User: An arginine on a strand of TonB sits amid the site this nanobody faces. The target is the energy transducer TonB from Paludibaculum, possibly a single domain of it.

Target sequence: MRIILPLFALLTWGNAASVQQPCKVGGDVSTPIPIVREEPVYTQAARAARINGTVFLTLVVDETGVPAQIKVERWQLKKKRGGKLVSDPMGLDQAAIGAVGQWRFRPARKDGQLVPVRAKVEITFRQ

Starting nanobody: QVQLVESGGGLVQAGGTLKLSCAASGSISSISVMAWYRQAPGKQRELVASIFSNGETNYADSVKGRFTISKDNAENTLYLRMNSLKPEDTAVYYCKAYQRGYYTPVAYWGQGTQVTVSS

Backbone model:
């Protein structure tokens, strides 16, 4: 990629991914605050199987408050009646990613600048 | 696809005012966040201001109180009104939009408009 230059530069910056490394929350870096939350859609398979519990996600909240790099860290999902952990999330992992991808945050700040930050989110599915 | 075209840049004296525009076209109904960035010579691109579809705004501290981001939904145009301009505001200003994606938002950028503030 290049430096973006003015004038008749017909070049687009290719993928102008943030050159800024995500900060960690704490110290002089503020916590991003969710301001738009979309609820995940319970998959038909998981609902029918009565799967409940929590999906744990990691992500980057960028400087505009938009989530990126959303990854499933783990899940703790059980059939409610038996209480046994399930090995198949039955699509609840993807449902959690899809919902959080639509979330918007008030972005983090460091020294008066809006900065990207690493964050964790827990998504709970209950019937 | 979303296309963004910036305009309104130019040369202005310190203390002056400019209003930048970013016209959005294409599949614009799913745009959730729009923003202005700037890049001064030799510096990294930085966020100036952003606006969510619900109207909430955020500003870098360096421009807070001087710059105003707004959006005209009828014209699908993002604005940046810049008052009390300083030489340190000299940069290429870029418009950015996020479109809702299936899992993660998709970002689009304009080509930029030059703002030069003389002392």
């Amino acid at each position: 990629m290049r430096i973006i230059l003015p004038l008749f530069a017909l070049l687009t910056w290719g993928n102008a991914a943030s050159v800024q490394q995500p900060c960690k929350v704490g110290g002089d870096v503020s916590t991003p605050i969710p301001i738009v939350r979309e609820e995940p859609v319970y998959t038909q398979a998981a609902r029918a199987a009565r799967i409940n519990g929590t999906v744990f996600l990691t992500l980057v909240v960028d400087e505009t408050g938009v989530p990126a790099q959303i990854k499933v860290e783990r899940w703790q999902l059980k059939k409610k009646r038996g209480g046994k952990l399930v090995s198949d999330p039955m699509g609840l992992d993807q449902a959690a990613i899809g919902a959080v991808g639509q979330w918007r945050f008030r972005p983090a700040r460091k020294d008066g600048q809006l900065v990207p930050v690493r964050a964790k989110v827990e998504i709970t599915f209950r019937q | 696809q979303v296309q963004l075209v910036e305009s309104g840049g130019g040369l202005v004296q310190a203390g002056g005012t400019l209003k930048l525009s970013c016209a959005a076209s294409g599949s614009i109904s799913s745009i959730s966040v729009m923003a202005w960035y700037r890049q001064a010579p030799g510096k990294q691109r930085e966020l100036v201001a952003s606006i969510f579809s619900n109207g909430e705004t955020n500003y870098a501290d360096s421009v807070k109180g001087r710059f105003t981001i707004s959006k005209d939904n009828a014209e699908n145009t993002l604005y940046l009104r810049m008052n009390s301009l300083k030489p340190e505001d000299t940069a290429v200003y870029y418009c950015k939009a996020y479109q809702r994606g299936y899992y993660t938002p998709v970002a689009y950028w304009g080509q930029g408009t030059q703002v030069t503030v003389s002392s």

How does the interface look, numbering each chain sequentially?

Expert: That arginine, target R104, meets binder S32, V33 and F52. The nanobody's framework lies against target E63, T64 and L114, and its CDR3 reaches target V66, I70, I97 and Q102. All structures and outcomes here come from calculation, with no laboratory measurement behind them. Each variant carries mutations in the nanobody and is compared with the current lead, initially the starting sequence.

User: What do Y103->T and T104->Y do in CDR3?

Expert: The variant is predicted to bind worse and is set aside. Binder Y103 originally rests on target I97, and T104 on target I70. The variant has no reliable pose, so the contacts cannot say which mutation is responsible.

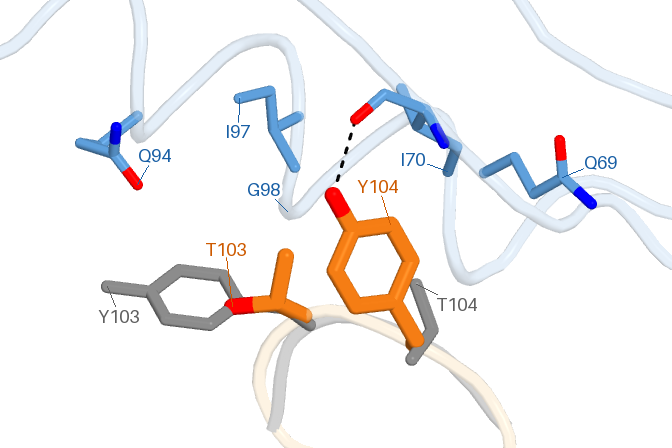
Y103->T and T104->Y near target I70 and I97, with old side chains gray, new ones orange and target residues blue. In every panel, a dashed line is a polar contact in that particular model; the text goes by what most predictions agree on, which may be fewer bonds.

User: And N54->R in CDR2 with K96->N in CDR3?

Expert: Predicted affinity falls sharply. Binder N54 has no stable partner, K96 only grazes target D62, and the variant cannot be placed with confidence. An arginine near target R104 might be repelled, but that is an inference.

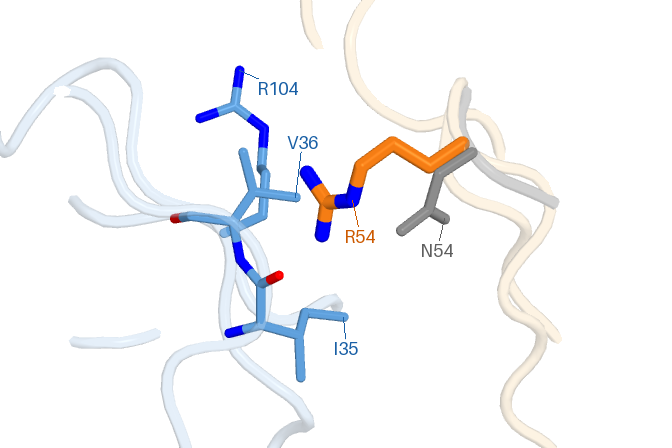
N54->R, laid onto the earlier design's pose, near target I35, V36 and R104.

User: How about Y59->T with R100->L?

Expert: The pair is predicted to be tolerated, with no gain, so the lead stays. Binder position 59 bonds to target R109 through its backbone, which threonine also supplies. Leucine keeps R100's contact with target Q102 but loses the hydrogen bond to it and the salt bridge to target E38. Binder G101 also loses its bond to Q102, so these polar links look dispensable.

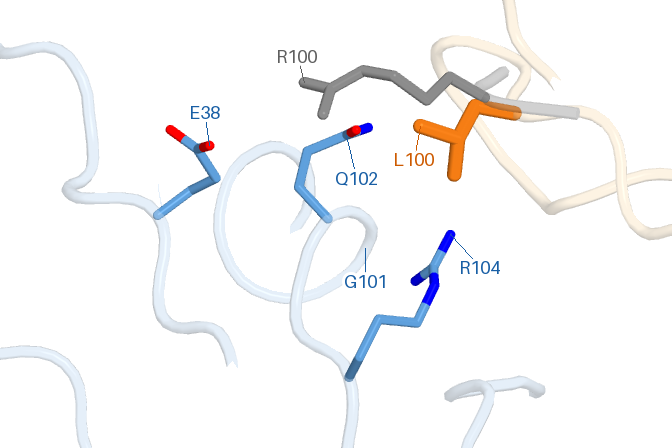
R100->L near target E38, Q102 and R104.

User: What of R100->Q with Y103->S?

Expert: The modelled interaction gets stronger, and this variant becomes the current lead. Glutamine still touches target Q102 but lacks the bridge to target E38, while serine only brushes the target around I70 and I97. The pose shifts, and binder Y102 now lies against target I97 and hydrogen-bonds to Q94. A smaller residue at 103 may make room for its neighbour, though neither mutation is tried alone.

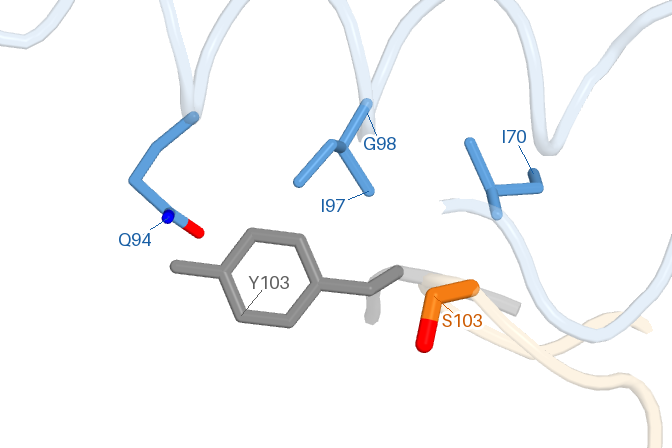
Y103->S near target I70, Q94, I97 and G98.

User: Next, S32->M in CDR1 and F52->L in CDR2?

Expert: These are predicted to be damaging. Methionine touches target R104 but cannot keep serine's hydrogen bond to it. Binder F52 spreads over target I35, T64, G65, R104 and F105, whereas leucine reaches only R104. Either loss could matter.

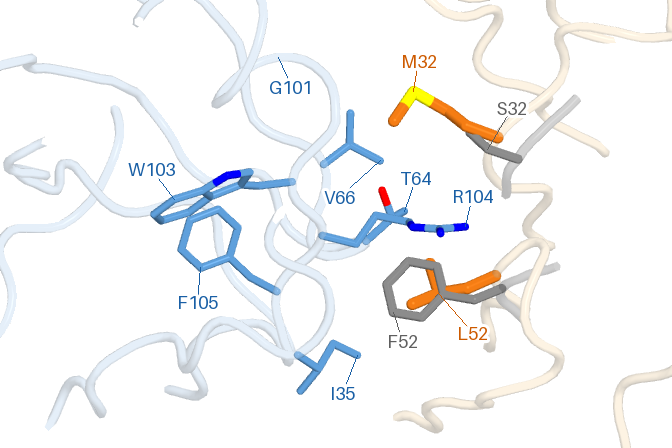
F52->L and S32->M near target I35, T64, R104 and F105.

User: What happens with E56->G and Y102->S?

Expert: The modelled interaction gets much weaker, and no trustworthy pose emerges. In the lead, binder E56 touches target I35 and forms a salt bridge with R106, while Y102 lies on the target helix at Q94, I97 and G98. Trimming both plausibly removes support from separate parts of the interface.

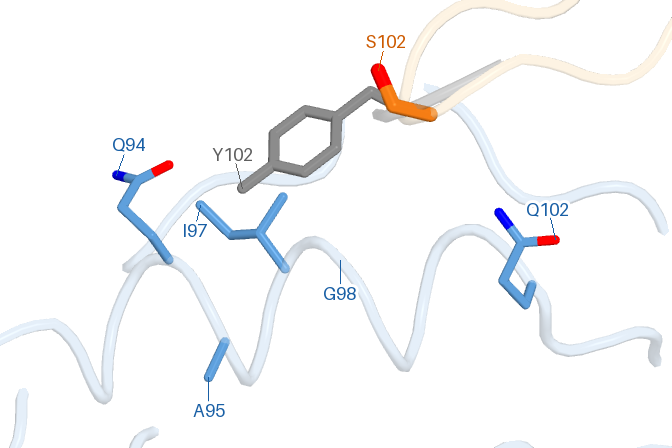
Y102->S near target Q94, I97 and G98.

User: And V33->M with Y102->V?

Expert: This variant is predicted to bind far worse, and its placement is uncertain. Valine cannot reproduce binder Y102's side-chain hydrogen bonding to target Q94. Methionine may also crowd the spot where binder V33 meets target V66.

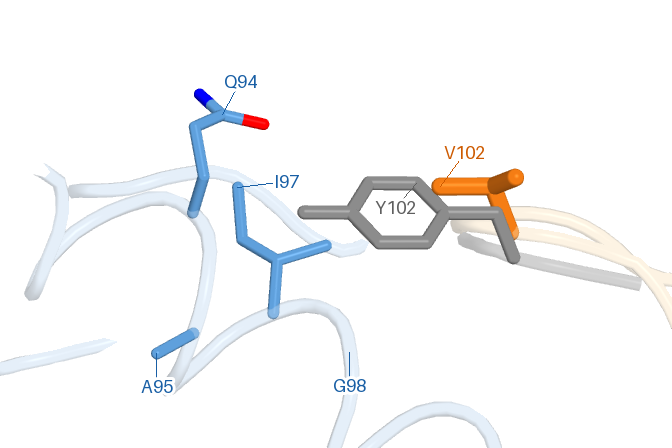
Y102->V near target Q94, I97 and G98.

User: What about F52->L with Y102->W?

Expert: Predicted affinity falls and the pose moves. Leucine retains target I35 and R104 but loses T64, G65 and F105. Tryptophan merely skims target G98, without tyrosine's bonds to Q94, and binder P105 leaves target A68. An aromatic ring at 102 does not appear to be enough in this pairing.

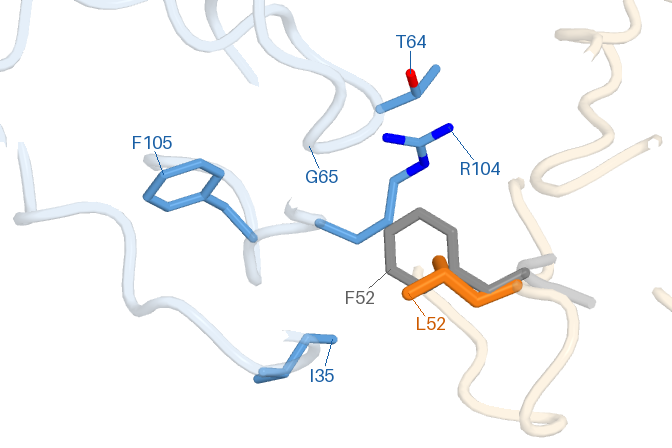
F52->L near target I35, T64, R104 and F105.

User: How do N54->D and A107->E fare?

Expert: They are predicted to be advantageous, and the variant takes over as the current lead. The contacts do not explain it. Binder N54 grazes target V36, D54 has no settled partner, and E107 brings a like charge near target D62 where alanine made no stable contact. Binder F52 and E56 even lose some packing.

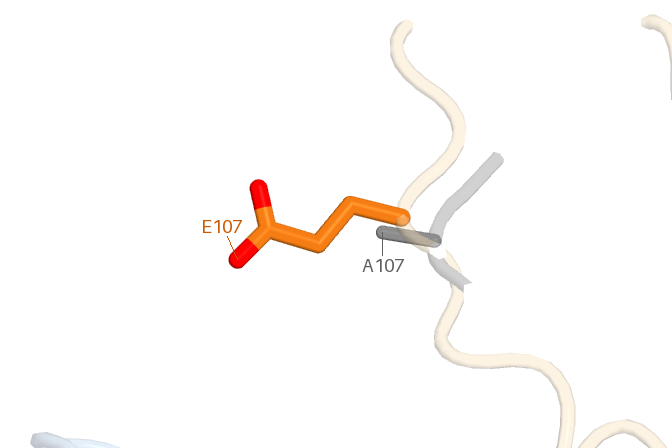
A107->E, with no target residue close enough to be drawn.

User: What about Y98->S and Q99->R in CDR3?

Expert: Predicted affinity rises greatly, making this the current lead. Binder Y98 hydrogen-bonds to target D62 and covers T64 and V66, yet neither new residue holds a lasting contact, and nor does the old Q99. Instead, binder F52 settles onto target T64 and V66, and Q100 reaches V66 as V33 withdraws. Removing the bulky ring may let the surfaces fit better, though the arginine could contribute too.

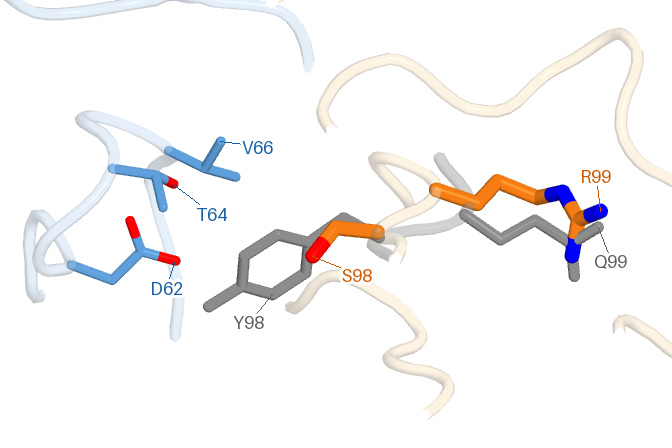
Y98->S and Q99->R near target D62, T64 and V66.

User: And N58->H with G101->T?

Expert: The modelled interaction is essentially unchanged, so the lead stands. Histidine rests against target P107 as asparagine does. Binder position 101 bonds to target Q102 through its backbone, which probably explains why threonine can stand in for glycine.

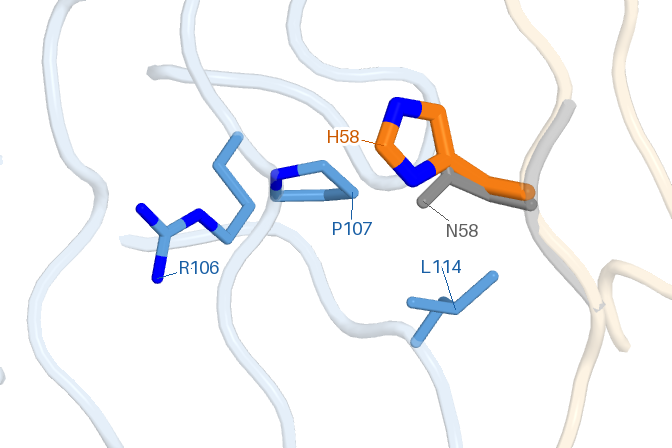
N58->H near target R106, P107 and L114.

User: What do Q100->R and T104->E do?

Expert: They are predicted to be neutral and are not kept. Arginine preserves the contact with target Q102 and the bond to the backbone of W103, but loses target V66 and G101 and sits near the positive R104. Glutamate keeps threonine's bond to the backbone of target Q69 and adds packing there.

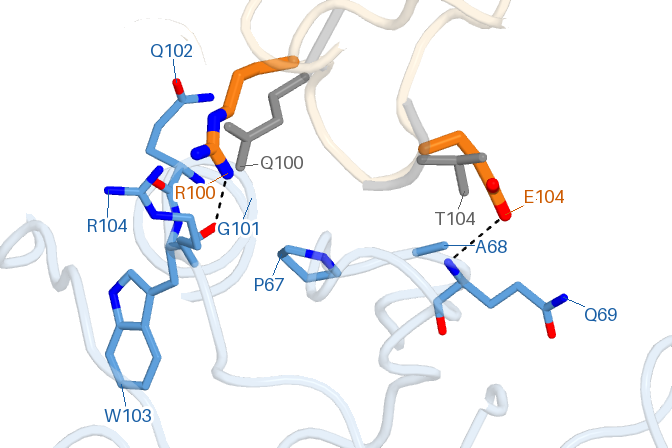
Q100->R and T104->E near target Q69, Q102, W103 and R104.

User: How about V33->A with F52->I?

Expert: The modelled interaction gets weaker. Alanine, like valine, only brushes target T64 and V66. Isoleucine gives up F52's hold on those residues, touching target I35 and R104 in a shifted pose. Binder S32 gains a bond to R104, but the salt bridge that binder D54 forms with it in the current lead disappears.

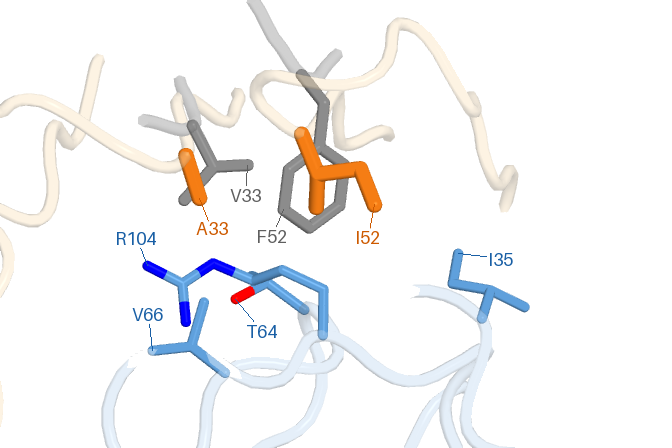
F52->I and V33->A near target I35, T64, V66 and R104.

User: And F52->I with N58->F?

Expert: This variant is predicted to bind worse. F58 extends from target P107 to I35 and R106, but I52 leaves target T64, V66 and R104 for I35. Binder D54 again loses its salt bridge, and Q100 loses target V66. Those shared losses suggest that isoleucine unsettles this patch.

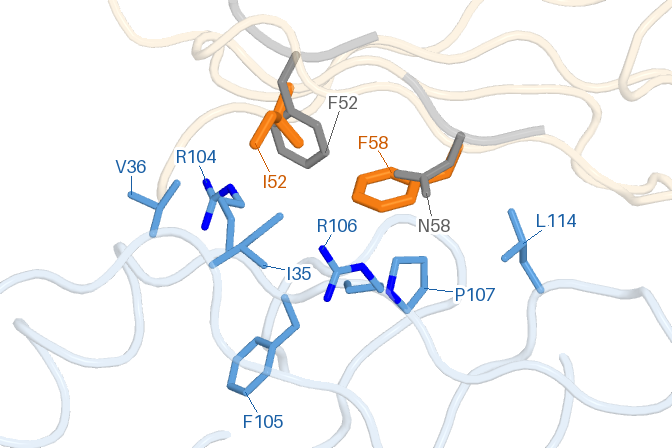
N58->F and F52->I near target I35, R104, R106 and P107.

User: What of D54->Y with P105->V?

Expert: The pair is predicted to be damaging. Tyrosine lies against target V36 and R104 but cannot replace the salt bridge. Valine keeps proline's contact with target A68 and misses V66, which binder F52 and Q100 also lose, although V33 moves in. Either the missing charge or an altered loop could be the cause.

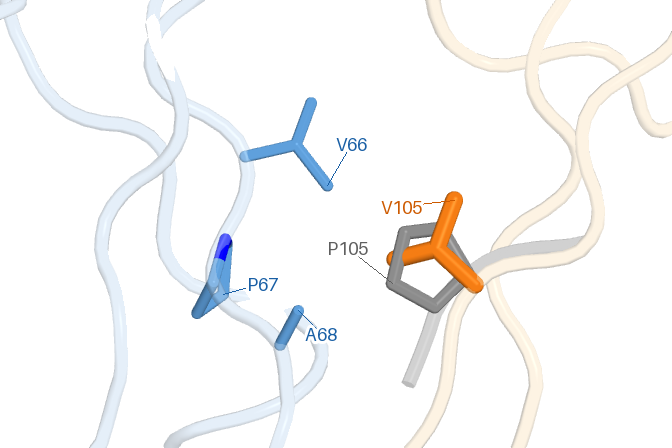
P105->V near target V66, P67 and A68.

User: Next, Y59->K and Y102->N?

Expert: Predicted affinity holds level, and the lead is retained. Lysine keeps the backbone bond to target R109. Asparagine gives up tyrosine's contacts with target Q94 and I97 but bonds to the backbone of G98. Tyrosine therefore looks replaceable in this lead, perhaps because another hydrogen bond still ties the loop to the helix.

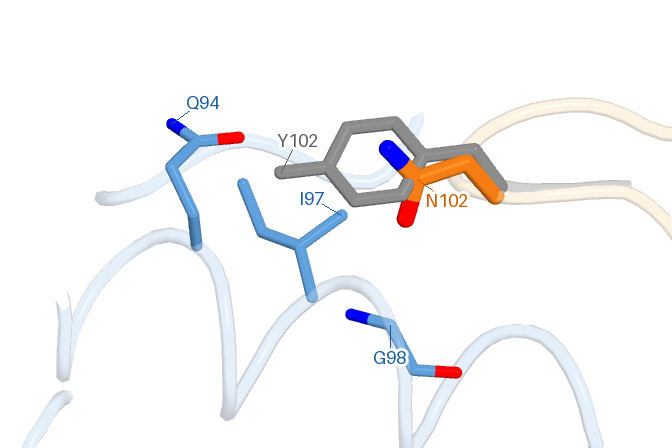
Y102->N near target Q94, I97 and G98.

User: And F52->A with G101->S?

Expert: These are predicted to be tolerated, without displacing the lead. Serine preserves the backbone bond to target Q102. Alanine touches only target R104, while binder V33 takes over F52's contacts with T64 and V66. A small residue may let a neighbour fill in more effectively than leucine or isoleucine does, though the accompanying mutations differ.

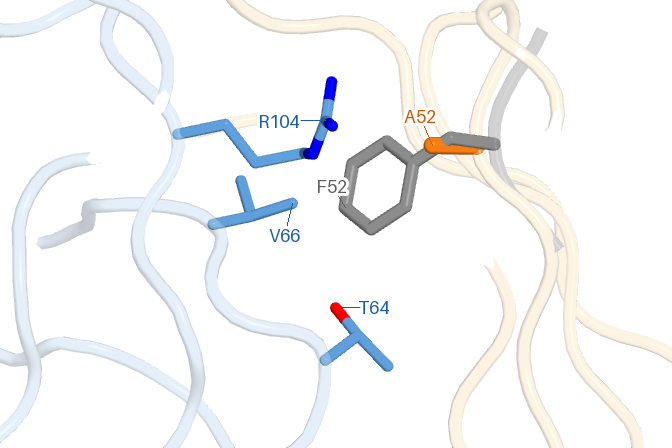
F52->A near target T64, V66 and R104.

User: What about M34->T in CDR1 with T104->E?

Expert: The modelled interaction stays about the same, and the variant is not adopted. Neither residue at binder position 34 engages the target consistently. Glutamate again keeps the bond to target Q69's backbone and adds packing, with no evident benefit.

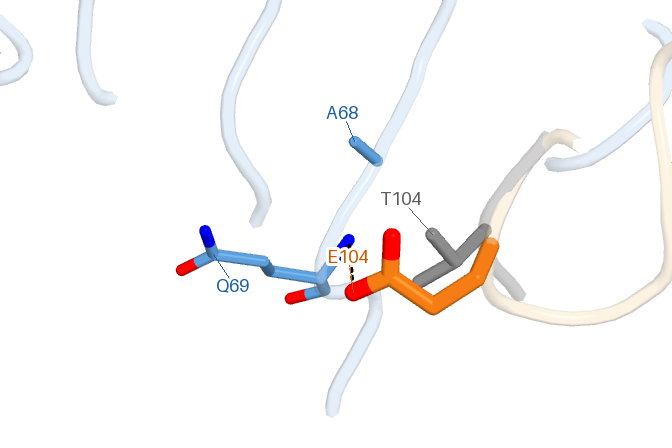
T104->E near target A68 and Q69.

User: Which design comes out best overall?

Expert: The one carrying N54->D, Y98->S, Q99->R, R100->Q, Y103->S and A107->E. It is predicted to bind far better than the start, with a confidently modelled interface.

Final nanobody: QVQLVESGGGLVQAGGTLKLSCAASGSISSISVMAWYRQAPGKQRELVASIFSDGETNYADSVKGRFTISKDNAENTLYLRMNSLKPEDTAVYYCKASRQGYSTPVEYWGQGTQVTVSS

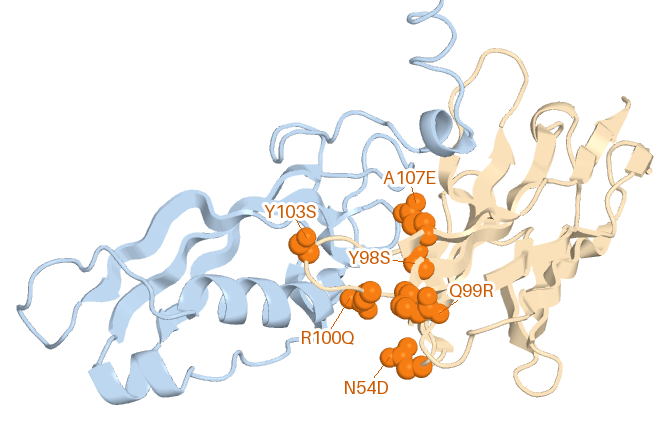
The final complex, with the target pale blue, the binder pale orange and side chains that differ from the start as orange spheres.

User: So what does this target want from a binder?

Expert: The predictions favor covering target T64, V66 and R104 with phenylalanine at binder position 52, supported by P105 on V66 and an acidic residue at 54 to pair with R104. Alanine at 52 is accommodated when V33 fills in.

In CDR3, they favor small serines at 98 and 103, in company with R99 and Q100. Binder S103 bonds backbone to backbone with target Q69 and I70. Position 102 seems to need a hydrogen bond to the target helix, from tyrosine or asparagine. Positions 59 and 101 work through their backbones and accept the replacements tried. The framework adds L47 against target E63, T64 and L114, and D61 paired with target R109, though neither is varied.

The predictions argue against leucine or isoleucine at 52, arginine or tyrosine at 54, serine, valine or tryptophan at 102, and tyrosine at 104. Because every mutation comes with a partner, these preferences for individual positions remain inferences.